Nanobody variants against YigI

The target is the medium/long-chain acyl-CoA thioesterase YigI: MSEQADALLAHGREVLASQPFSVLVGTELAALSPGRAELRLAIRPDLQQQYGFLHGGVVSYMADNALTYAGGAAMAAPVVTSEYKINYLRPAIGEMLIARAECLSRGRQQAVVRCDVFVLKDGEEKLCAVAQGTIARMGEGS

The starting nanobody and first parent, numbered sequentially along its chain: QVQLQESGGGLVQAGGSLRLSCAASGSIDDSSYVGWYRQAPGKQREFVAISNGYSSGLAGSVKGRFTISRDNAKNTVYLQMNSLEPEDTAVYYCNVFTLDNSYWGQGTQVTVSA

In silico complex, binder last:
């Protein structure tokens, strides 16, 4: 289990580093295993919206990417987000955003995945968004 | 329930090549990762290569020299090892894992002489 998670995490980090938008944003993959993923992002001023808290688009990006990682690892395949819904629960104010995704159900062609998004401030994590979506296997079915 | 058996190991001089094979006793799941790991004497087993059949990841120390592939029709996973170095000496293990299951082979010895 830990050896396989280490291998998958190393590969997942390479994939993240090949995503120009993720490099621009500064996202880190902290954990990856089949059906589970954790992404982290240090919050900085250029990611904030005009009222001084993290832009909702960044929160949504973190959820989307985490859902995709967890679903892709569950299906061991190239995937895309088919759809997801996000509920913003509170402003993301703090030092770090953490997205934790878990696959709820997997079929051959798609997975249903949930993601909880937390903001870390003063050593405390607070839930700031929740998401659920469908992750679809790419490519041509046989 | 899937049993894995490695072959193709042996003694080779530095700069040489080997191809490891891993035969599976049944079909490899469409939602599985296949991989190769290695363990040198006195060290922990470490990741070498992983693939889902669409993309592959390689440990930094073997990038450009090793390639992982699989042939689902033959239920076989391969590791092509080129430009071998003495530091590649280890027992090499095949692994197949999914969300629910993980299967390991017995290992095959690769020895690279200077």
């Amino acid at each position: 289990m830990s050896e396989q998670a280490d291998a998958l995490l190393a590969h997942g980090r390479e994939v993240l580093a090949s995503q120009p938008f993720s490099v621009l944003v500064g996202t880190e993959l902290a954990a990856l295993s089949p059906g589970r993923a954790e992404l982290r992002l240090a919050i900085r001023p250029d990611l904030q919206q005009q009222y001084g808290f993290l832009h909702g688009g960044v929160v949504s990006y973190m959820a989307d990417n985490a859902l995709t990682y967890a679903g892709g690892a569950a299906m061991a395949a190239p995937v895309v987000t088919s759809e997801y819904k996000i509920n913003y629960l509170r402003p993301a104010i703090g030092e770090m955003l953490i997205a934790r995704a878990e696959c709820l159900s997997r079929g051959r062609q798609q997975a249903v995945v949930r993601c909880d998004v937390f903001v870390l401030k003063d050593g405390e994590e607070k839930l700031c968004a929740v998401a659920q979506g469908t992750i679809a296997r790419m490519g041509e079915g046989s | 329930q899937v049993q894995l058996q490695e072959s193709g190991g042996g003694l080779v001089q530095a700069g040489g090549s080997l191809r490891l094979s891993c035969a599976a006793s049944g079909s490899i799941d469409d939602s599985s990762y296949v991989g190769w790991y290695r363990q040198a004497p006195g060290k922990q087993r470490e990741f070498v290569a992983i693939s889902n059949g669409y993309s592959s990841g390689l440990a930094g120390s073997v990038k450009g020299r090793f390639t992982i592939s699989r042939d689902n029709a033959k239920n076989t996973v391969y590791l092509q090892m080129n430009s071998l170095e003495p530091e590649d000496t280890a027992v090499y293990y095949c692994n197949v894992f999914t969300l629910d299951n993980s299967y390991w082979g017995q290992g095959t010895q690769v020895t690279v002489s200077a």

All structures and binding effects here are computed, not measured.

Q: Would Y33L tighten or loosen the predicted grip on the target?

A: Loosen it greatly. In CDR1, Y33 rests against target L8, A73 and A76, whereas the variant yields no reliable model of the complex. Leucine is also hydrophobic, but it probably lacks the reach and broad face to cover this nonpolar patch.

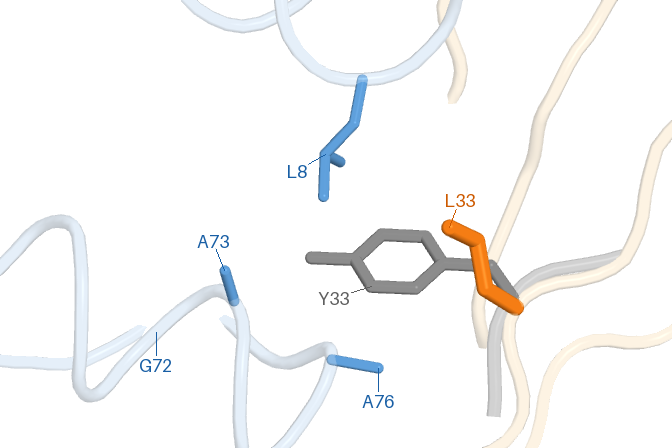
Y33L overlaid on the parent's pose near target L8, A73 and A76, with the old side chain gray, the new one orange and target residues blue. Throughout, dashed lines are the polar contacts of just the one model drawn; the discussion ignores those that don't recur across predictions.

Q: How should Y54I rank against the parent in predicted binding?

A: Below it. Y54 in CDR2 lies against target A77 and P78 and hydrogen-bonds to target R137. Isoleucine keeps only the P78 contact, and its shorter side chain has no hydroxyl to offer the arginine. Small gains and losses elsewhere leave the variant behind.

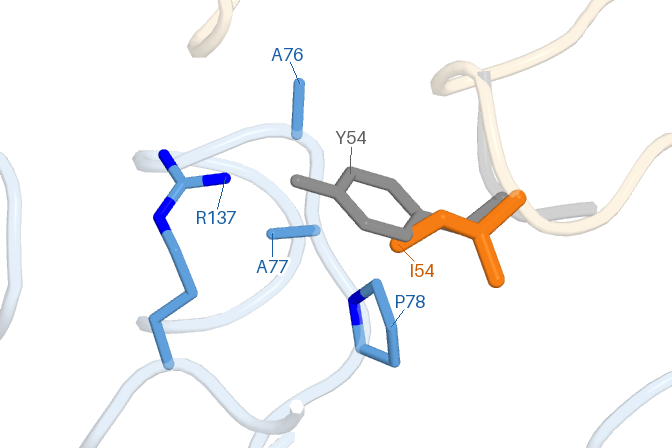
Y54I with target A77, P78 and R137.

Q: Suppose I50M+D100W is introduced. What happens to predicted binding?

A: It drops sharply. I50 in CDR2 sits against A7, L8 and H11 on a target helix, while D100 in CDR3 only grazes target R106. The variant cannot be placed with confidence, so contacts do not show whether the flexible methionine, the bulky tryptophan or both are responsible.

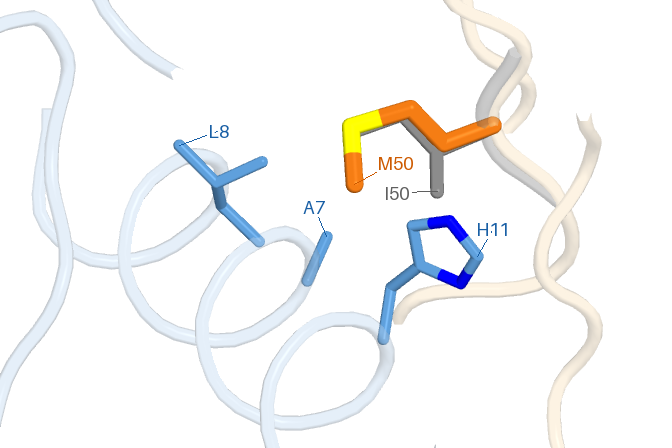
I50M overlaid on the parent's pose near target A7, L8 and H11.

Q: Which word fits the predicted binding of S31I+G57V, stronger or weaker?

A: Weaker, by a wide margin. S31 in CDR1 hydrogen-bonds to target R137 and the backbone of target M75, which an isoleucine side chain cannot do. G57 in CDR2 just brushes target H11 and E14, where valine would bring a nonpolar group toward polar ones. With no dependable pose, neither mutation can be singled out.

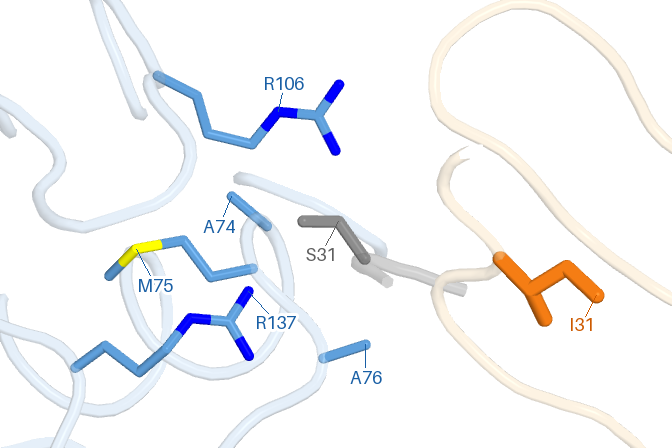
S31I overlaid on the parent's pose near target M75, R106 and R137.

Q: Is Y33V expected to bind the target worse?

A: Yes, much worse. No convincing complex emerges to replace the one in which Y33 covers target L8, A73 and A76. Valine is even smaller than leucine, and the two results suggest that this site needs more than hydrophobicity.

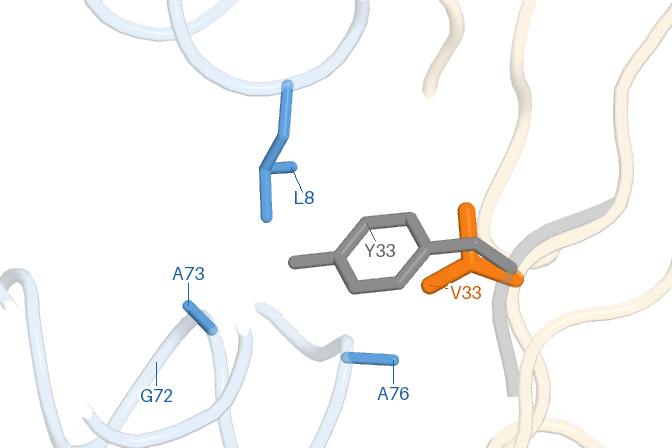
Y33V overlaid on the parent's pose near target L8, A73 and A76.

Q: Does S55L compromise predicted recognition of the target?

A: Yes, severely. S55 in CDR2 hydrogen-bonds to target H11, and the leucine variant has no trustworthy pose. Leucine removes the hydroxyl and adds bulk, so a small polar residue probably suits this spot better.

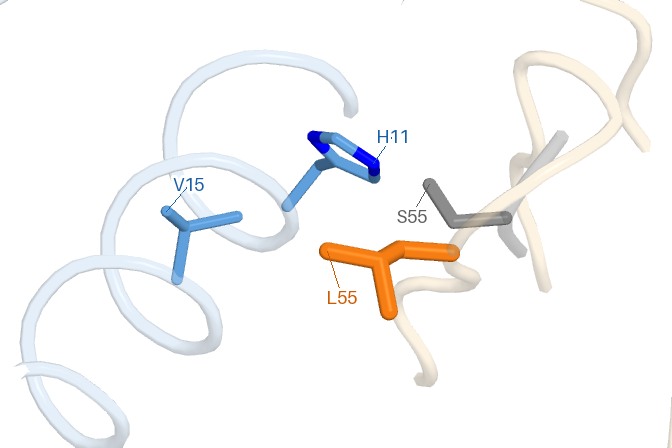
S55L with target H11 and V15.

Q: Would S31Q+L99I tighten or loosen the modelled grip?

A: Tighten it. Q31 still leans on target M75, but trades the serine's hydrogen bonds for new ones to target R106 and the G107 backbone, which its longer side chain can reach. In CDR3, I99 touches target P34 as leucine did. The visible change is at 31, though either mutation could supply the gain. This variant becomes the parent.

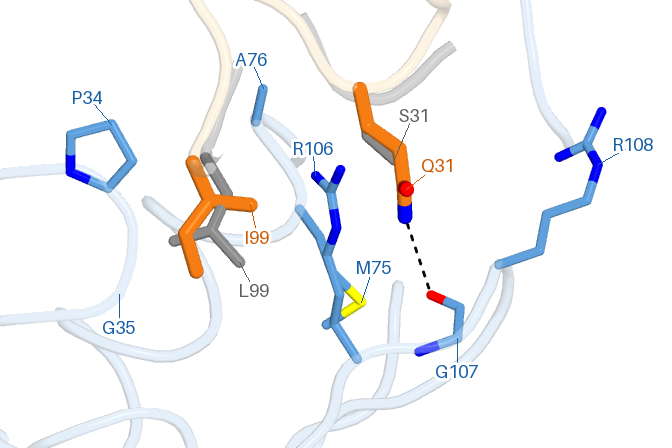
S31Q+L99I with target P34, M75, R106 and G107.

Q: Where should T98N+S102D rank against the parent in computed binding?

A: Above it. Both positions are in CDR3: residue 98 still only skims target P34, and D102 hydrogen-bonds to target Q4 as serine did. A carboxylate may accept that bond more readily, but the contacts do not explain the improvement. Both mutations are carried forward.

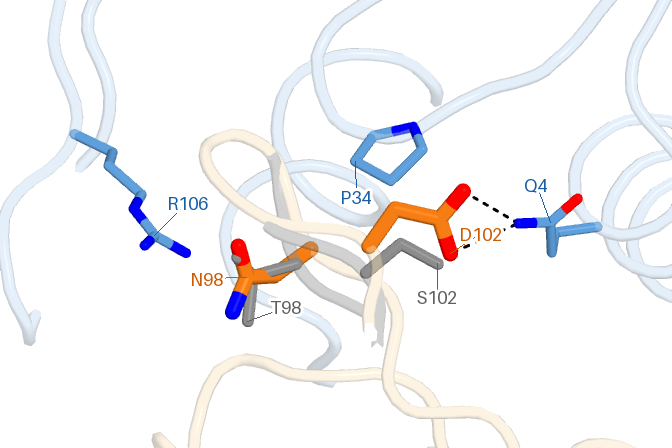
T98N+S102D with target Q4, P34 and R106.

Q: If G57T is introduced, what happens to predicted binding?

A: It increases. Glycine hardly reaches target H11, whereas threonine fits against target A10, H11 and E14 and hydrogen-bonds to the last two. Its methyl and hydroxyl appear well matched to this partly polar helix face. Framework F47 also gains contact with target A10, while binder N52 loses a hydrogen bond to the target A76 backbone. G57T joins the parent.

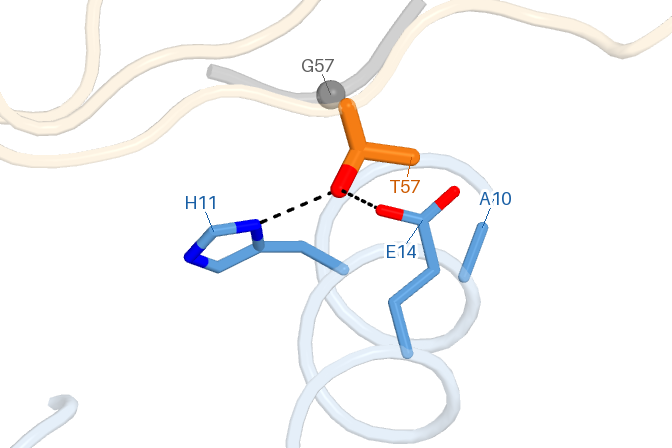
G57T with target A10, H11 and E14.

Q: Is Y33W+N52R predicted to bind more strongly or more weakly?

A: Neither; about equally. W33 keeps the tyrosine's contacts, adds target H11 and hydrogen-bonds to the target A73 backbone. In CDR2, R52 extends beyond target A76 to A77 and P78, but binder Y54 loses its hold on A77, P78 and R137. Gains and losses may cancel, and the parent stays.

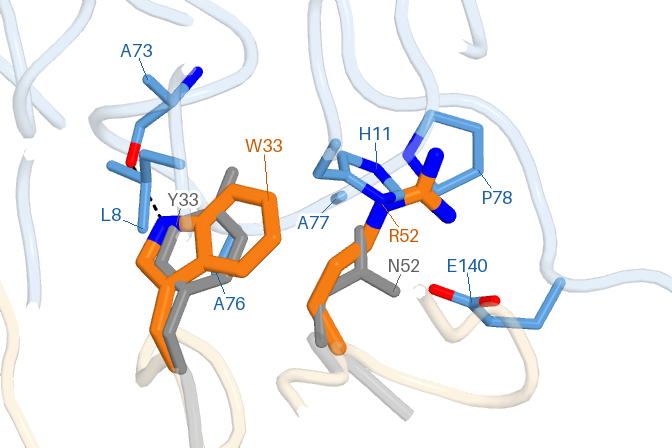
Y33W+N52R with target L8, H11, A73, A76, A77 and P78.

Q: Is Y33L+T57D going to bind worse in the model?

A: Yes, far worse, with no credible pose. The variant gives up the ring over target L8, A73 and A76, and replaces the hydrogen-bonding threonine with a negative charge near target E14. Repulsion is plausible, but Y33L alone was already very damaging, so little can be learned about aspartate.

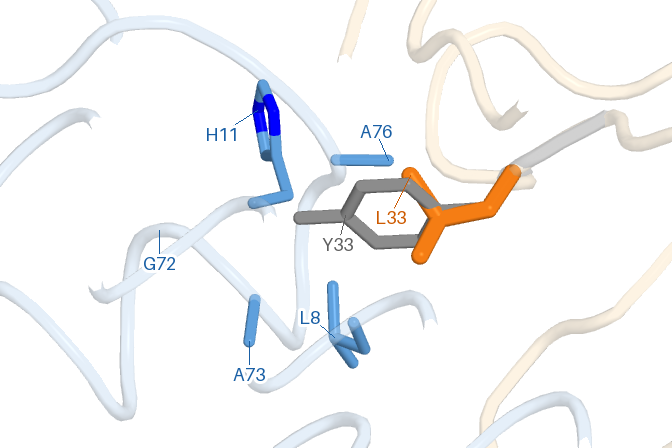
Y33L overlaid on the parent's pose near target L8, H11, A73 and A76.

Q: Is recognition expected to suffer with S32L+T57R?

A: Yes, heavily. Residue 32 in CDR1 has only a glancing contact with target A76 either way. R57 still meets target A10, H11 and E14, but exchanges two hydrogen bonds for a salt bridge to E14. Meanwhile framework Y37 loses contact with target Q4 and A7, and framework R45 packs less against target E3. Either larger side chain might shift the nanobody on the helix, at a cost the salt bridge does not repay.

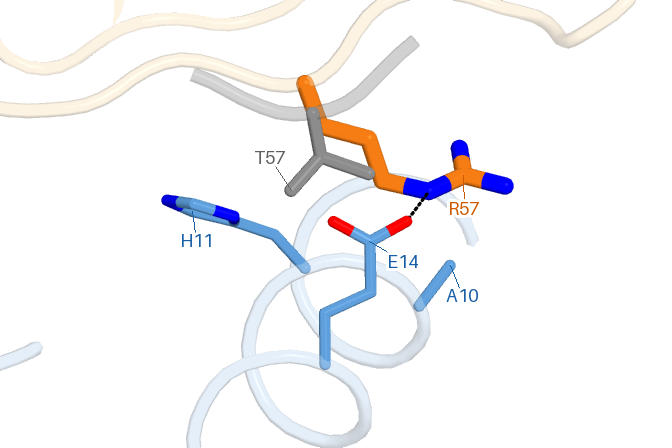
T57R with target A10, H11 and E14.

Q: Would Q31S+T57G tighten or loosen the computed grip?

A: Loosen it. S31 gives up the bond to target G107 but hydrogen-bonds to target R106, R137 and the M75 backbone. G57 forfeits nearly all of threonine's helix contacts, and binder Y37, F47 and F97 each lose a contact with that helix too. Since G57T helped alone, its reversal is the likelier cause.

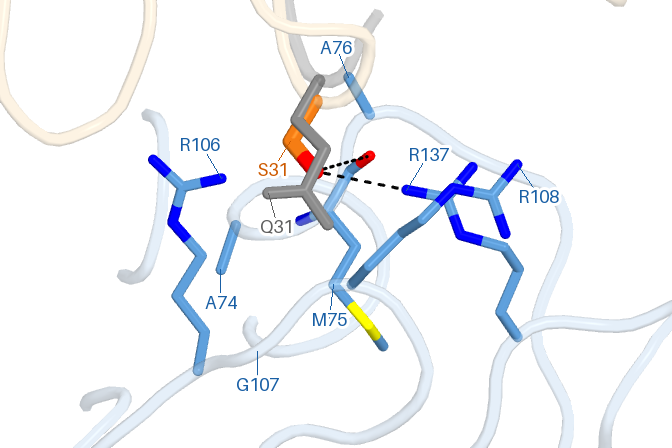
Q31S with target M75, R106, G107 and R137.

Q: How should Y33F+D100W be ranked against the parent for predicted binding?

A: Far below it, and its placement on the target is uncertain. Phenylalanine keeps a ring for target L8, A73 and A76 but lacks the hydroxyl. Tryptophan removes the salt bridge that D100 makes to target R106 in this parent. D100W has now appeared in two large losses, which makes it suspect, but neither mutation is tested alone.

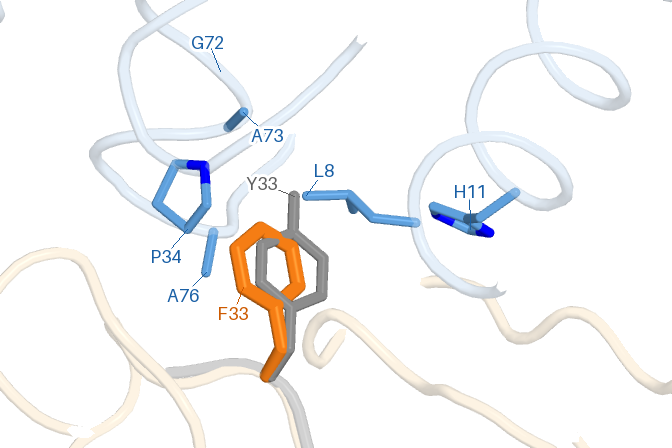
Y33F overlaid on the parent's pose near target L8, A73 and A76.

Q: What does introducing Q31M+I99V do to predicted binding?

A: It stays about the same. M31 makes none of glutamine's hydrogen bonds, but lies along target M75, R106, G107 and R108. V99 keeps target P34 and R106 and adds A74. Extra packing may offset the lost polar bonds; the parent is retained.

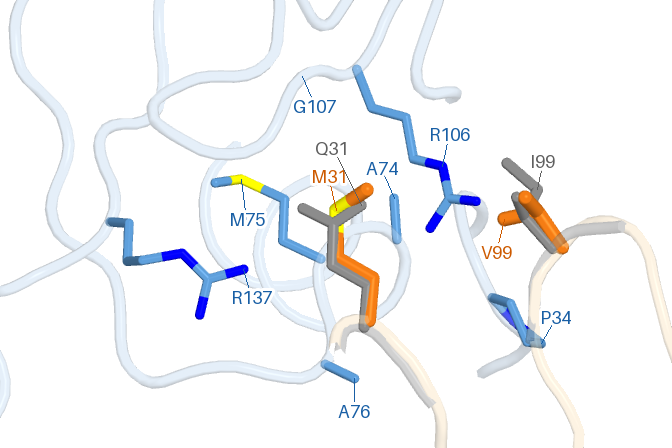
Q31M+I99V with target P34, A74, M75, R106 and G107.

Q: Stronger or weaker: which describes the modelled binding of F97Y?

A: Neither; it is roughly equal. F97 in CDR3 touches target Q4, L8 and P34, and tyrosine keeps Q4 and P34. The added hydroxyl finds no hydrogen-bond partner on the target, so the shared ring probably does the work. The parent keeps phenylalanine.

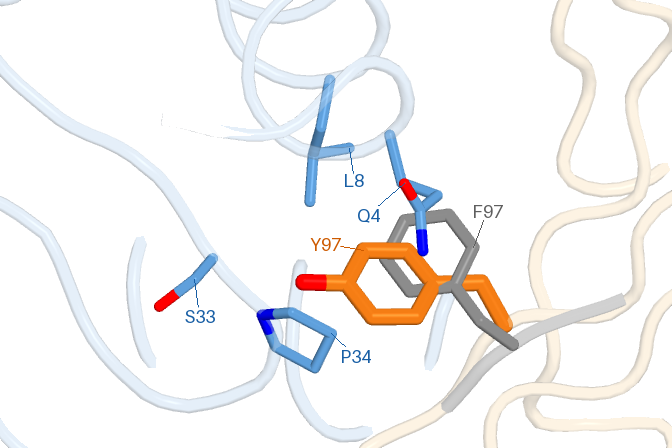
F97Y with target Q4, L8 and P34.

Q: Is T57P+N95D predicted to bind the target worse?

A: Yes, worse. Proline has no hydroxyl, loses both of threonine's hydrogen bonds and touches only target H11. In CDR3, D95 sits closer against target Q4 than asparagine did, but binder Y33, Y37 and F47 each lose a contact. Proline seems the likelier cause, although it is not isolated.

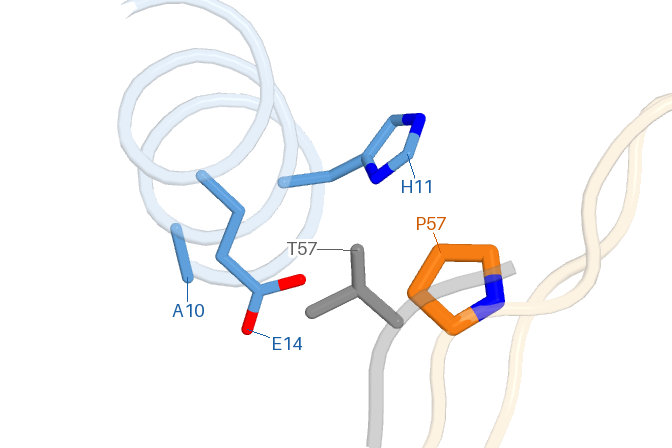
T57P with target A10, H11 and E14.

Q: Does Q31S compromise predicted recognition?

A: No, it is essentially unaffected, and the parent stands. Serine loses the bond to target G107, keeps one to R106 and adds others to R137 and the M75 backbone. This points to T57G as the source of the loss in Q31S+T57G. It also cautions against crediting glutamine alone for the gain from S31Q+L99I.

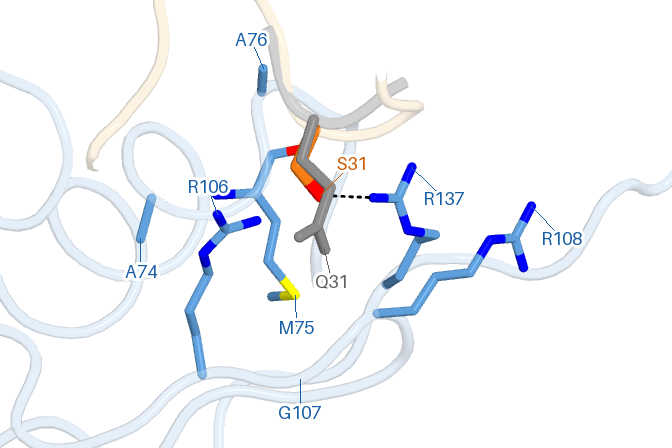
Q31S with target M75, R106, G107 and R137.

The best design overall carries S31Q+G57T+T98N+L99I+S102D. It has a confidently modelled interface and is predicted to bind far better than the starting nanobody.

Its sequence: QVQLQESGGGLVQAGGSLRLSCAASGSIDDQSYVGWYRQAPGKQREFVAISNGYSSTLAGSVKGRFTISRDNAKNTVYLQMNSLEPEDTAVYYCNVFNIDNDYWGQGTQVTVSA

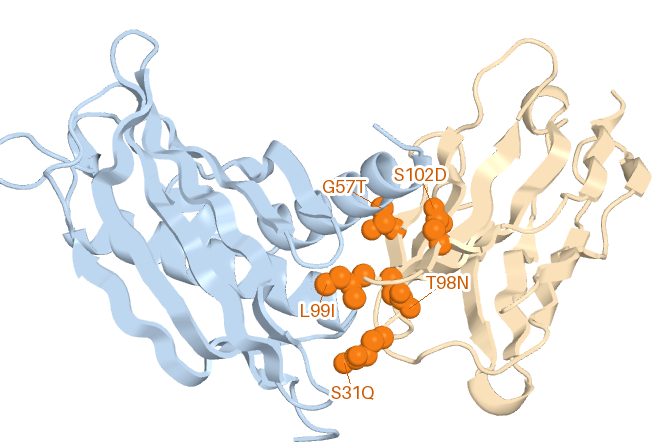
The final complex, with the target pale blue, the nanobody pale orange and side chains that differ from the start as orange spheres.

Q: What does this target want from a binder?

A: The predictions favor a large aromatic residue at binder position 33, over target L8, A73 and A76: tyrosine, or possibly tryptophan. They favor small hydroxyl-bearing residues facing the target helix, S55 for H11 and T57 for H11 and E14, and tyrosine at 54 to span target A77, P78 and R137.

Binder position 31 accepts serine, glutamine or, alongside I99V, methionine. Target P34 takes an aromatic at 97 and a branched hydrophobic residue at 99. In the final model, framework Y37, F47 and W104 join I50 and D102 along the helix. Binder D30, D100, R45 and K63 pair with target R108, R106, E3 and E14, respectively, though none of these salt bridges is tested alone.

The predictions argue against leucine or valine at 33, isoleucine at 54, leucine at 55 and glycine at 57. D100W and the other replacements for T57 also warrant caution, though they appear only in paired mutations.